# A helical minibinder against a bacterial phosphohydrolase

The starting design is a 94-residue minibinder that lays its second and third helices against a bacterial phosphohydrolase. All structures and effects on binding described here are computed from a model, not measured.

Target sequence: MEREKLFQELKKRVKEESIIKHMLAVEAIMRALAKKFNKDEGEQGVAGLLHDIDYDPTKDSPKLHSIVGAKILEKMGPDETIVQAIKSRNGAHGIPRRTLIKKALYAADPVSGLTTTGAIIKDKKFENVDKDFVLKRFQEKRFAKGVNRDQIDICKELELSLKEFVEIALSAMNEIHKELGL

Starting binder sequence: QPFEFEPVKRRMSLEDFETLVRLVAEELGEPEIADDGFEVVRIGFEDLDDDDDGELDEDSVNQLAYIIWFLLADLSDSDDVDSVFQSVLREVAQ

Structure prediction before any mutation:
């Protein structure tokens, strides 16, 4: 598959530009993690790209978020590994996160939010955001309040320090900064 | 344009939504999509039934109906999903 075909299917279902950009950021981080761990970049990338496909109907229904998306994806074409990684983001189903793709997706989602928030404060330019800035802001609970720091810390289960993980995220997002508008 | 159905102006129960899913799937000739719809209805009630009284208020009814439509329209191969969904929702919501 045919990432471009999946991206067109995504655009049929997600209309808000900021949400599309979020999914592109998570795709980039997931591909970088796959490359680092010698895993399938396409598979991990697609998990990141499609993880919020059900955002619009479920944004106010936290128990349904990722569940509705997983059902859509089961028909759409992505394989079970991708579907289960997306579904495992929602604890309501009790799917344990024992594989790299599940852990990576669980952590990549919130770290993209943290780094995006950092870029906004630095005049919407990733070139002004470094890992030390993000790491300092990680400790400040009021910075990016919607970002779950415990989720980001799952990167340690991938044997990545927080510093290493933030650096990977910033580098990946910077490579696509034009698509992100940053 | 996003699909817009006529807003429901009453409360609906879990049984009402399960009936909605069943009838839409049957009318489309696709009974197999009903099981996914039932699962989403049941989870959606856990999210949206603030009072735990077995019925959703009007705002929650319309939110869950939108979620169910979004799912079934995606799962169905039929071009008639929007009209069938609207017709069945109107009937169940009487």
């Amino acid at each position: 598959m045919e990432r471009e075909k999946l991206f067109q299917e995504l655009k049929k279902r997600v209309k808000e530009e900021s949400i599309i950009k979020h999914m592109l950021a998570v795709e980039a981080i997931m591909r970088a993690l796959a490359k680092k761990f010698n895993k399938d970049e396409g598979e991990q990338g697609v998990a990141g790209l499609l993880h919020d496909i059900d955002y619009d109907p479920t944004k106010d229904s936290p128990k349904l978020h990722s569940i509705v998306g997983a059902k859509i994806l089961e028909k759409m074409g992505p394989d079970e590994t991708i579907v289960q990684a997306i579904k495992s983001r929602n604890g309501a189903h009790g799917i344990p996160r024992r594989t790299l793709i599940k852990k990576a997706l669980y952590a990549a989602d919130p770290v993209s939010g943290l780094t995006t928030t950092g870029a906004i404060i630095k005049d919407k330019k990733f070139e002004n955001v470094d890992k030390d800035f993000v790491l300092k802001r990680f400790q400040e609970k009021r910075f990016a309040k919607g970002v779950n720091r415990d989720q980001i810390d799952i990167c340690k289960e991938l044997e990545l320090s927080l510093k290493e993980f933030v650096e990977i995220a910033l580098s990946a997002m910077n490579e696509i900064h034009k698509e992100l508008g940053l | 344009q996003p699909f817009e159905f006529e807003p429901v102006k009453r409360r609906m129960s879990l049984e009402d939504f399960e009936t909605l899913v069943r009838l839409v799937a049957e009318e489309l000739g696709e009974p197999e999509i009903a099981d996914d719809g039932f699962e989403v209805v049941r989870i959606g009630f856990e999210d949206l039934d603030d009072d735990d009284d077995g019925e959703l208020d009007e705002d929650s009814v319309n939110q869950l109906a939108y979620i169910i439509w979004f799912l079934l329209a995606d799962l169905s191969d039929s071009d008639d999903v929007d009209s069938v969904f609207q017709s069945v929702l109107r009937e169940v919501a009487q």

The site comprises a target loop running from D56 to L64, the helix that follows it, and nearby R13. From the binder's second helix, V40 and I43 cover target L64, while D36 and E39 form salt bridges with target K71. Binder E46 pairs with target K63, and binder D47 hydrogen-bonds to the loop's backbone.

From the third helix, binder Y66, I67 and F70 surround target P57, and binder L71 leans on target K71. Binder D74 pairs with target R13, while binder L75 and D77 meet target K75.

Each design below carries substitutions in the binder and is compared with its parent, the best design up to that point.

## I67→S and F70→I

The combination of I67→S and F70→I is predicted to be deleterious. In the parent, binder I67 rests against target P57 and L64, and F70 spans target R13, P57 and I72. The variant cannot be placed reliably, so its contacts are unknown. Both side chains shrink and serine is polar, which suggests a loss of hydrophobic cover.

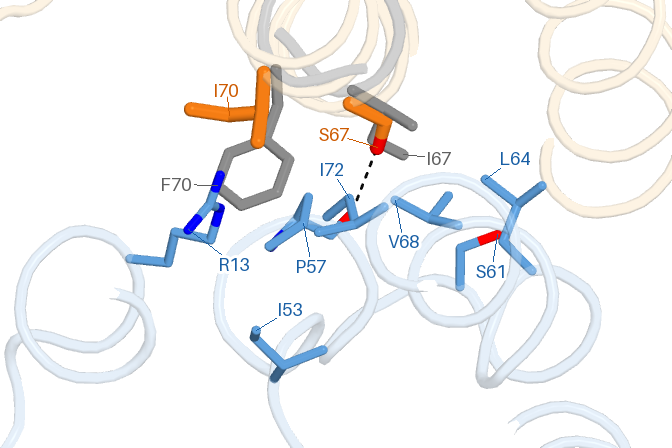
Binder I67→S and F70→I near target R13, P57, L64 and I72, with old side chains gray, new ones orange and target residues blue. In every panel, a dashed line is a polar contact in that particular model; a bond that most other predictions lack is treated as absent in the text.

## D47→M and F70→D

With D47→M and F70→D, the design comes out behind in the prediction and has no dependable binding geometry. Methionine lacks the carboxylate with which D47 can accept hydrogen bonds from the backbone of target K63 and L64. Aspartate at 70 would bring a charge beside nonpolar target P57 and I72. Either could be responsible.

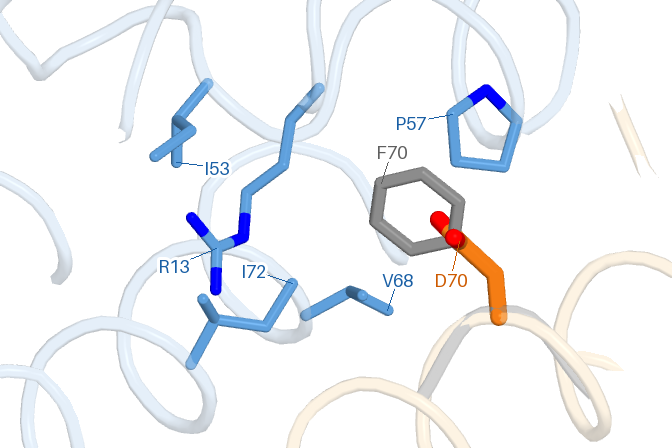
Binder F70→D, laid onto the parent's pose, near target R13, P57 and I72.

## D47→E and L48→F

Together, D47→E and L48→F are predicted to be beneficial. Like the aspartate, E47 lies along target S61, P62 and K63, keeping the backbone hydrogen bond to K63 but not the one to L64. Binder L48 only grazes target S61, whereas F48 grazes D60 as well.

A longer acid and a broader ring may fit the loop better, although the contacts do not show which matters. Both substitutions are carried forward in the new parent.

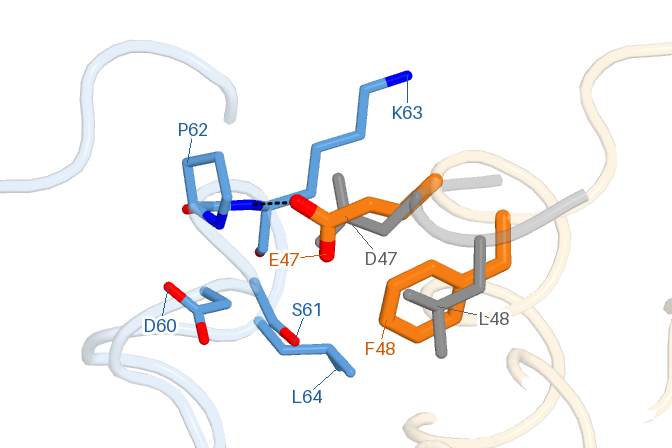
Binder D47→E and L48→F beside target D60, S61, P62, K63 and L64.

## Y66→H and L71→Y

Pairing Y66→H with L71→Y is predicted to be strongly deleterious. The parent's Y66 hydrogen-bonds to target D56 and lies against P57, while binder L71 rests on target K71. No trustworthy arrangement emerges for the variant. Histidine may fall short of D56, or tyrosine may crowd the target helix.

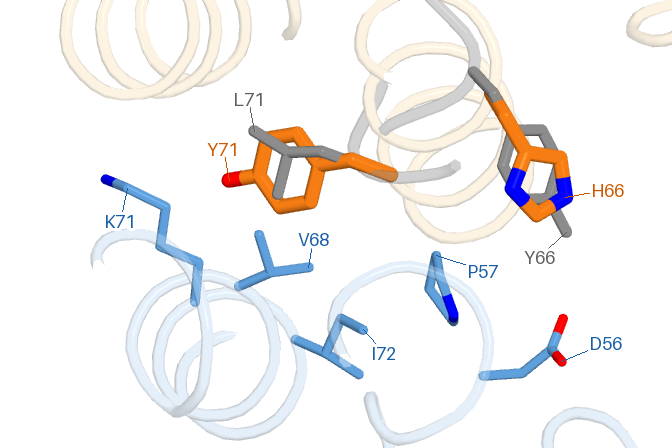
Binder Y66→H and L71→Y near target D56, P57, V68, K71 and I72.

## I43→A and E58→D

The design bearing I43→A and E58→D falls behind in the prediction, and its placement is uncertain. Binder I43 covers target K63 and L64, a surface that alanine's methyl group could hardly fill. Binder E58 has no lasting contact with the target, making position 43 the likelier cause, though the two are not tested separately.

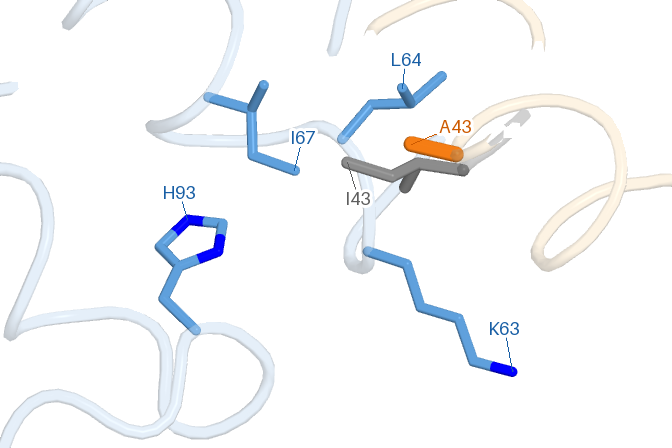
Binder I43→A near target K63, L64, I67 and H93.

## D36→E and Y66→K

D36→E with Y66→K is predicted to be neutral. E36 keeps the salt bridge to target K71 but packs less against it, and remains near the like charge of target E74. K66 gives up the tyrosine's contacts with target D56 and P57. Elsewhere, binder F70 gains target V68, and binder Q63 loses a hydrogen bond to target S61.

The tyrosine therefore looks dispensable, at least in this pairing. The parent is retained.

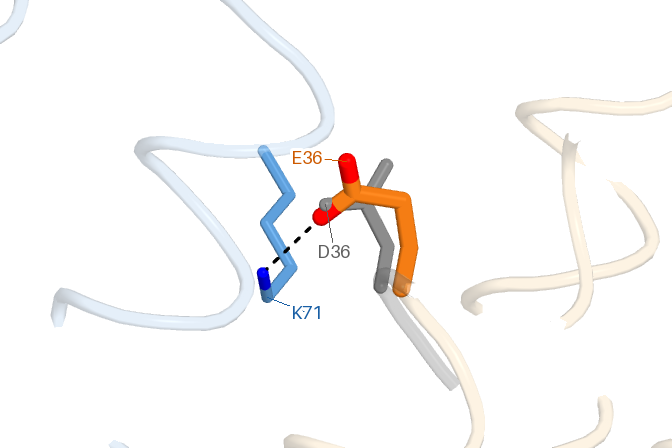
Binder D36→E beside target K71.

## F70→V

On its own, F70→V makes no appreciable difference to the prediction. The ring touches target P57 and I72 in this parent, and valine reaches only P57. A smaller hydrophobic side chain apparently suffices, which points to I67→S as the more probable liability in its earlier pairing with F70→I. The parent keeps F70.

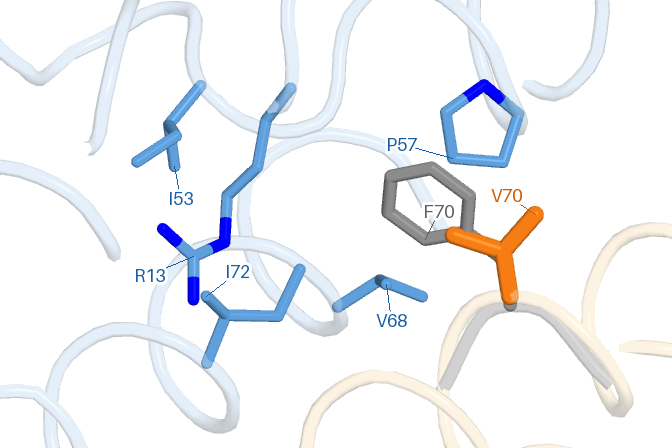
Binder F70→V near target R13, P57, V68 and I72.

## I43→Y and E47→F

Introducing I43→Y and E47→F puts the design far behind in the prediction. Both parent residues sit against target K63, with I43 also meeting L64 and E47 bonding to the backbone. The model finds no convincing fit for the variant. Aromatic rings may be too bulky here, and phenylalanine cannot replace the glutamate's hydrogen bond.

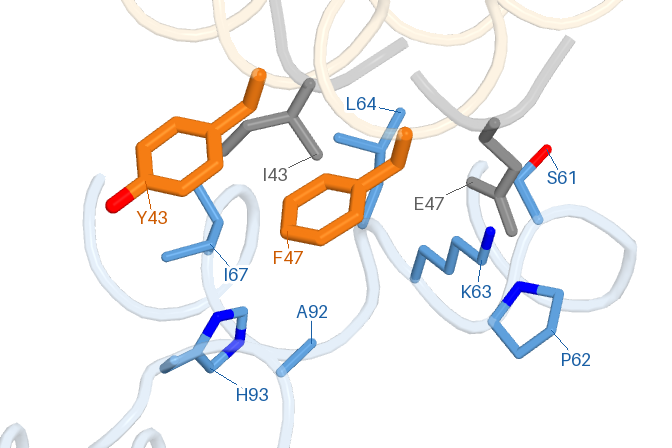
Binder I43→Y and E47→F near target S61, P62, K63 and L64.

## L64→F and I67→N

The predicted effect of L64→F with I67→N is strongly deleterious, and the complex is poorly defined. Binder L64 only brushes the target's own L64, whereas binder I67 nestles against both that residue and P57. Asparagine would put a polar amide on this greasy patch, a plausible penalty, although the added ring at 64 may also contribute.

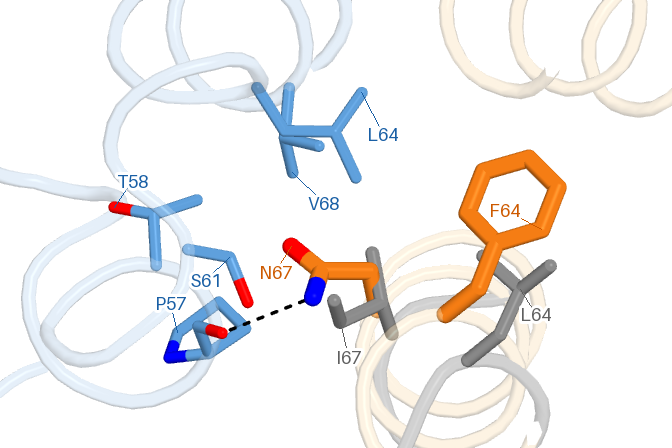
Binder L64→F and I67→N near target P57, S61, L64 and V68.

## E39→D and E46→A

E39→D and E46→A leave the design about level with the parent in the prediction. The shorter D39 preserves both the packing and the salt bridge with target K71, so either acid seems to serve. A46 loses a backbone hydrogen bond between position 46 and target K63. Meanwhile, binder E47 gains a hydrogen bond to target S61 as binder Q63 loses one. Neither substitution is kept.

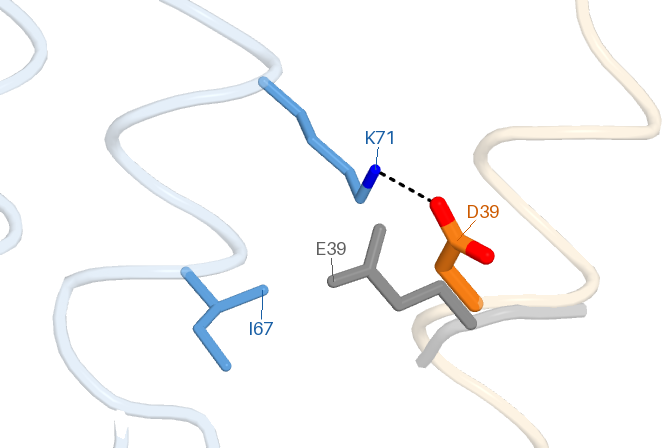
Binder E39→D near target I67 and K71.

## D36→Q and I67→W

This design combines D36→Q with I67→W and comes out far behind in the prediction, without a settled position on the target. Glutamine removes the charge that pairs with target K71. Tryptophan is hydrophobic but probably too large for the space isoleucine occupies between target P57 and L64. Their separate effects are unresolved.

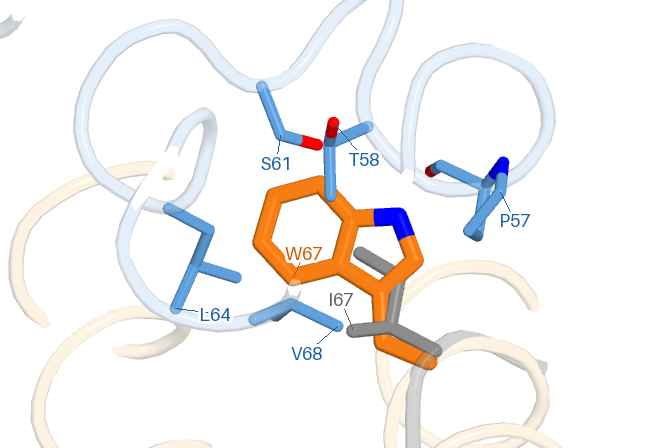
Binder I67→W, laid onto the parent's pose, near target P57, L64 and V68.

## F48→Y and L71→Q

Making F48→Y and L71→Q is predicted to be highly deleterious, and the variant's contacts cannot be assigned. Tyrosine adds a hydroxyl to a ring that merely skims target D60 and S61. Glutamine puts a polar group where leucine meets target K71, whose hydrocarbon stem suits a nonpolar neighbor. Both designs that replace binder L71 fare badly, suggesting a preference for leucine, but each carries a second change.

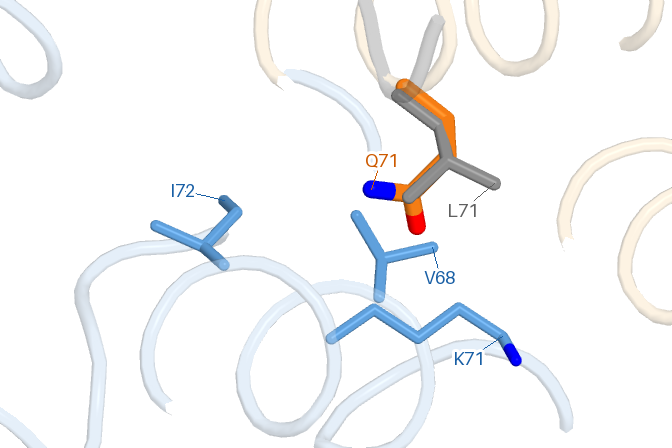
Binder L71→Q near target V68, K71 and I72.

## E47→M

E47→M alone is predicted to be deleterious. Glutamate follows target S61, P62 and K63 and hydrogen-bonds to the K63 backbone; with methionine, the binder's position becomes uncertain. Since the two side chains have similar reach, the likely loss is the carboxylate, a good acceptor for backbone amides and a good neighbor for lysine.

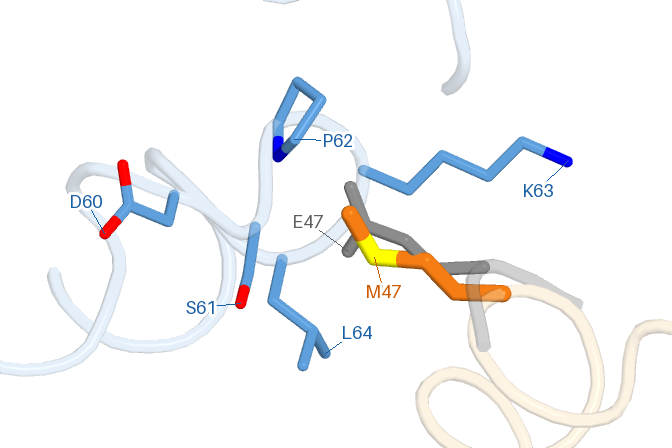
Binder E47→M beside target S61, P62, K63 and L64.

## D74→N

With D74→N, the design comes out far ahead in the prediction. Binder D74 forms a salt bridge with target R13 and touches I72. N74 keeps the I72 contact, and both hydrogen-bonds to R13 and lies against it. Binder F70 gains contacts with target D54 and V68, and binder D36 is no longer close to target E74.

A neutral amide probably costs less to withdraw from water beside an isoleucine, while still satisfying the arginine. That may let the helix seat more closely. This design becomes the parent.

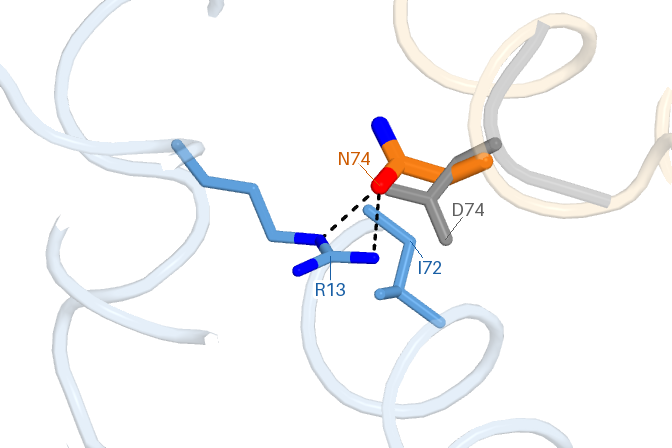
Binder D74→N beside target R13 and I72.

## E46→A

Tested singly on the new parent, E46→A is predicted to be neutral. E46 makes only a glancing contact with target K63, and alanine makes no persistent one. Binder E47 again picks up a hydrogen bond to target S61. Position 46 appears peripheral, and the parent is unchanged.

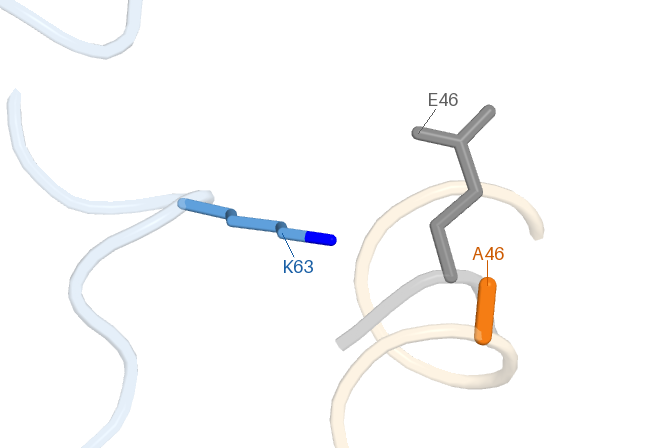
Binder E46→A beside target K63.

## E4→H

The prediction for E4→H is essentially unchanged. Neither residue engages the target steadily from this binder loop. The hydrogen bond from binder Y66 to target D56 disappears, for no reason evident in the contacts, again suggesting that it contributes little. The substitution is not adopted.

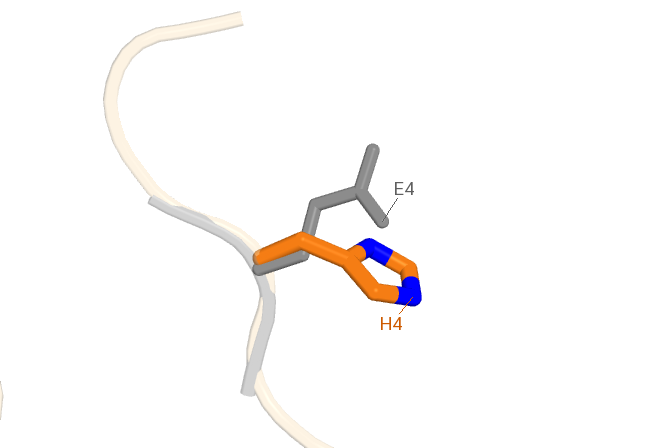
Binder E4→H, with no target residue close enough to be drawn.

## E47→S

E47→S comes out behind in the prediction. Serine still touches target K63 but loses S61, P62 and the backbone hydrogen bond. Polarity alone seems insufficient: together with the methionine result, this suggests a need for both reach and a strong acceptor. E47 stays.

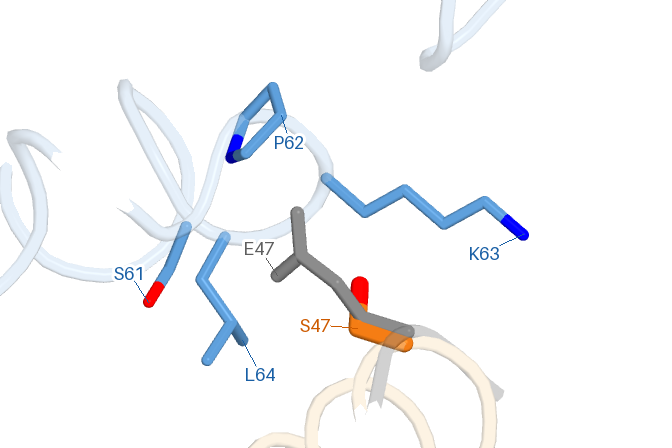
Binder E47→S near target S61, P62, K63 and L64.

## What the target favors

The best design carries D47→E, L48→F and D74→N. It comes out far ahead of the start in the prediction, with a confidently modelled interface.

Final binder sequence: QPFEFEPVKRRMSLEDFETLVRLVAEELGEPEIADDGFEVVRIGFEEFDDDDDGELDEDSVNQLAYIIWFLLANLSDSDDVDSVFQSVLREVAQ

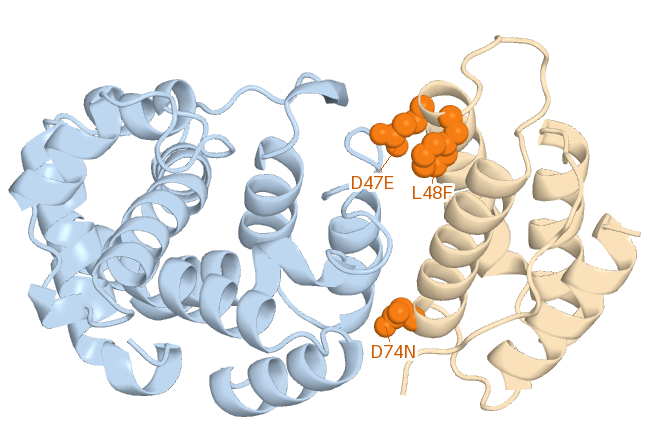
The final complex, with the target pale blue, the binder pale orange and the side chains that differ from the start shown as orange spheres.

The predictions favor different polar chemistry at two binder positions. At 47, they favor a carboxylate that reaches the backbone of target K63, with glutamate preferred to methionine or serine. At 74, they favor neutral asparagine over aspartate beside target R13 and I72, even at the cost of a salt bridge. F48 accompanies the gain at 47, but its own contribution is unknown.

Between these positions, the predictions favor medium-sized aliphatic side chains: binder I43 and I67 around target L64 and P57, and binder L71 against target K71. Smaller, polar or bulkier replacements are best avoided, although that evidence comes entirely from paired substitutions. Binder V40, L75 and D77 also contact the target but remain untested.

There is more latitude elsewhere. Binder position 70 accepts valine as well as phenylalanine, either acid appears to serve at 36 and 39 opposite target K71, and positions 46 and 66 can give up their contacts with little predicted cost.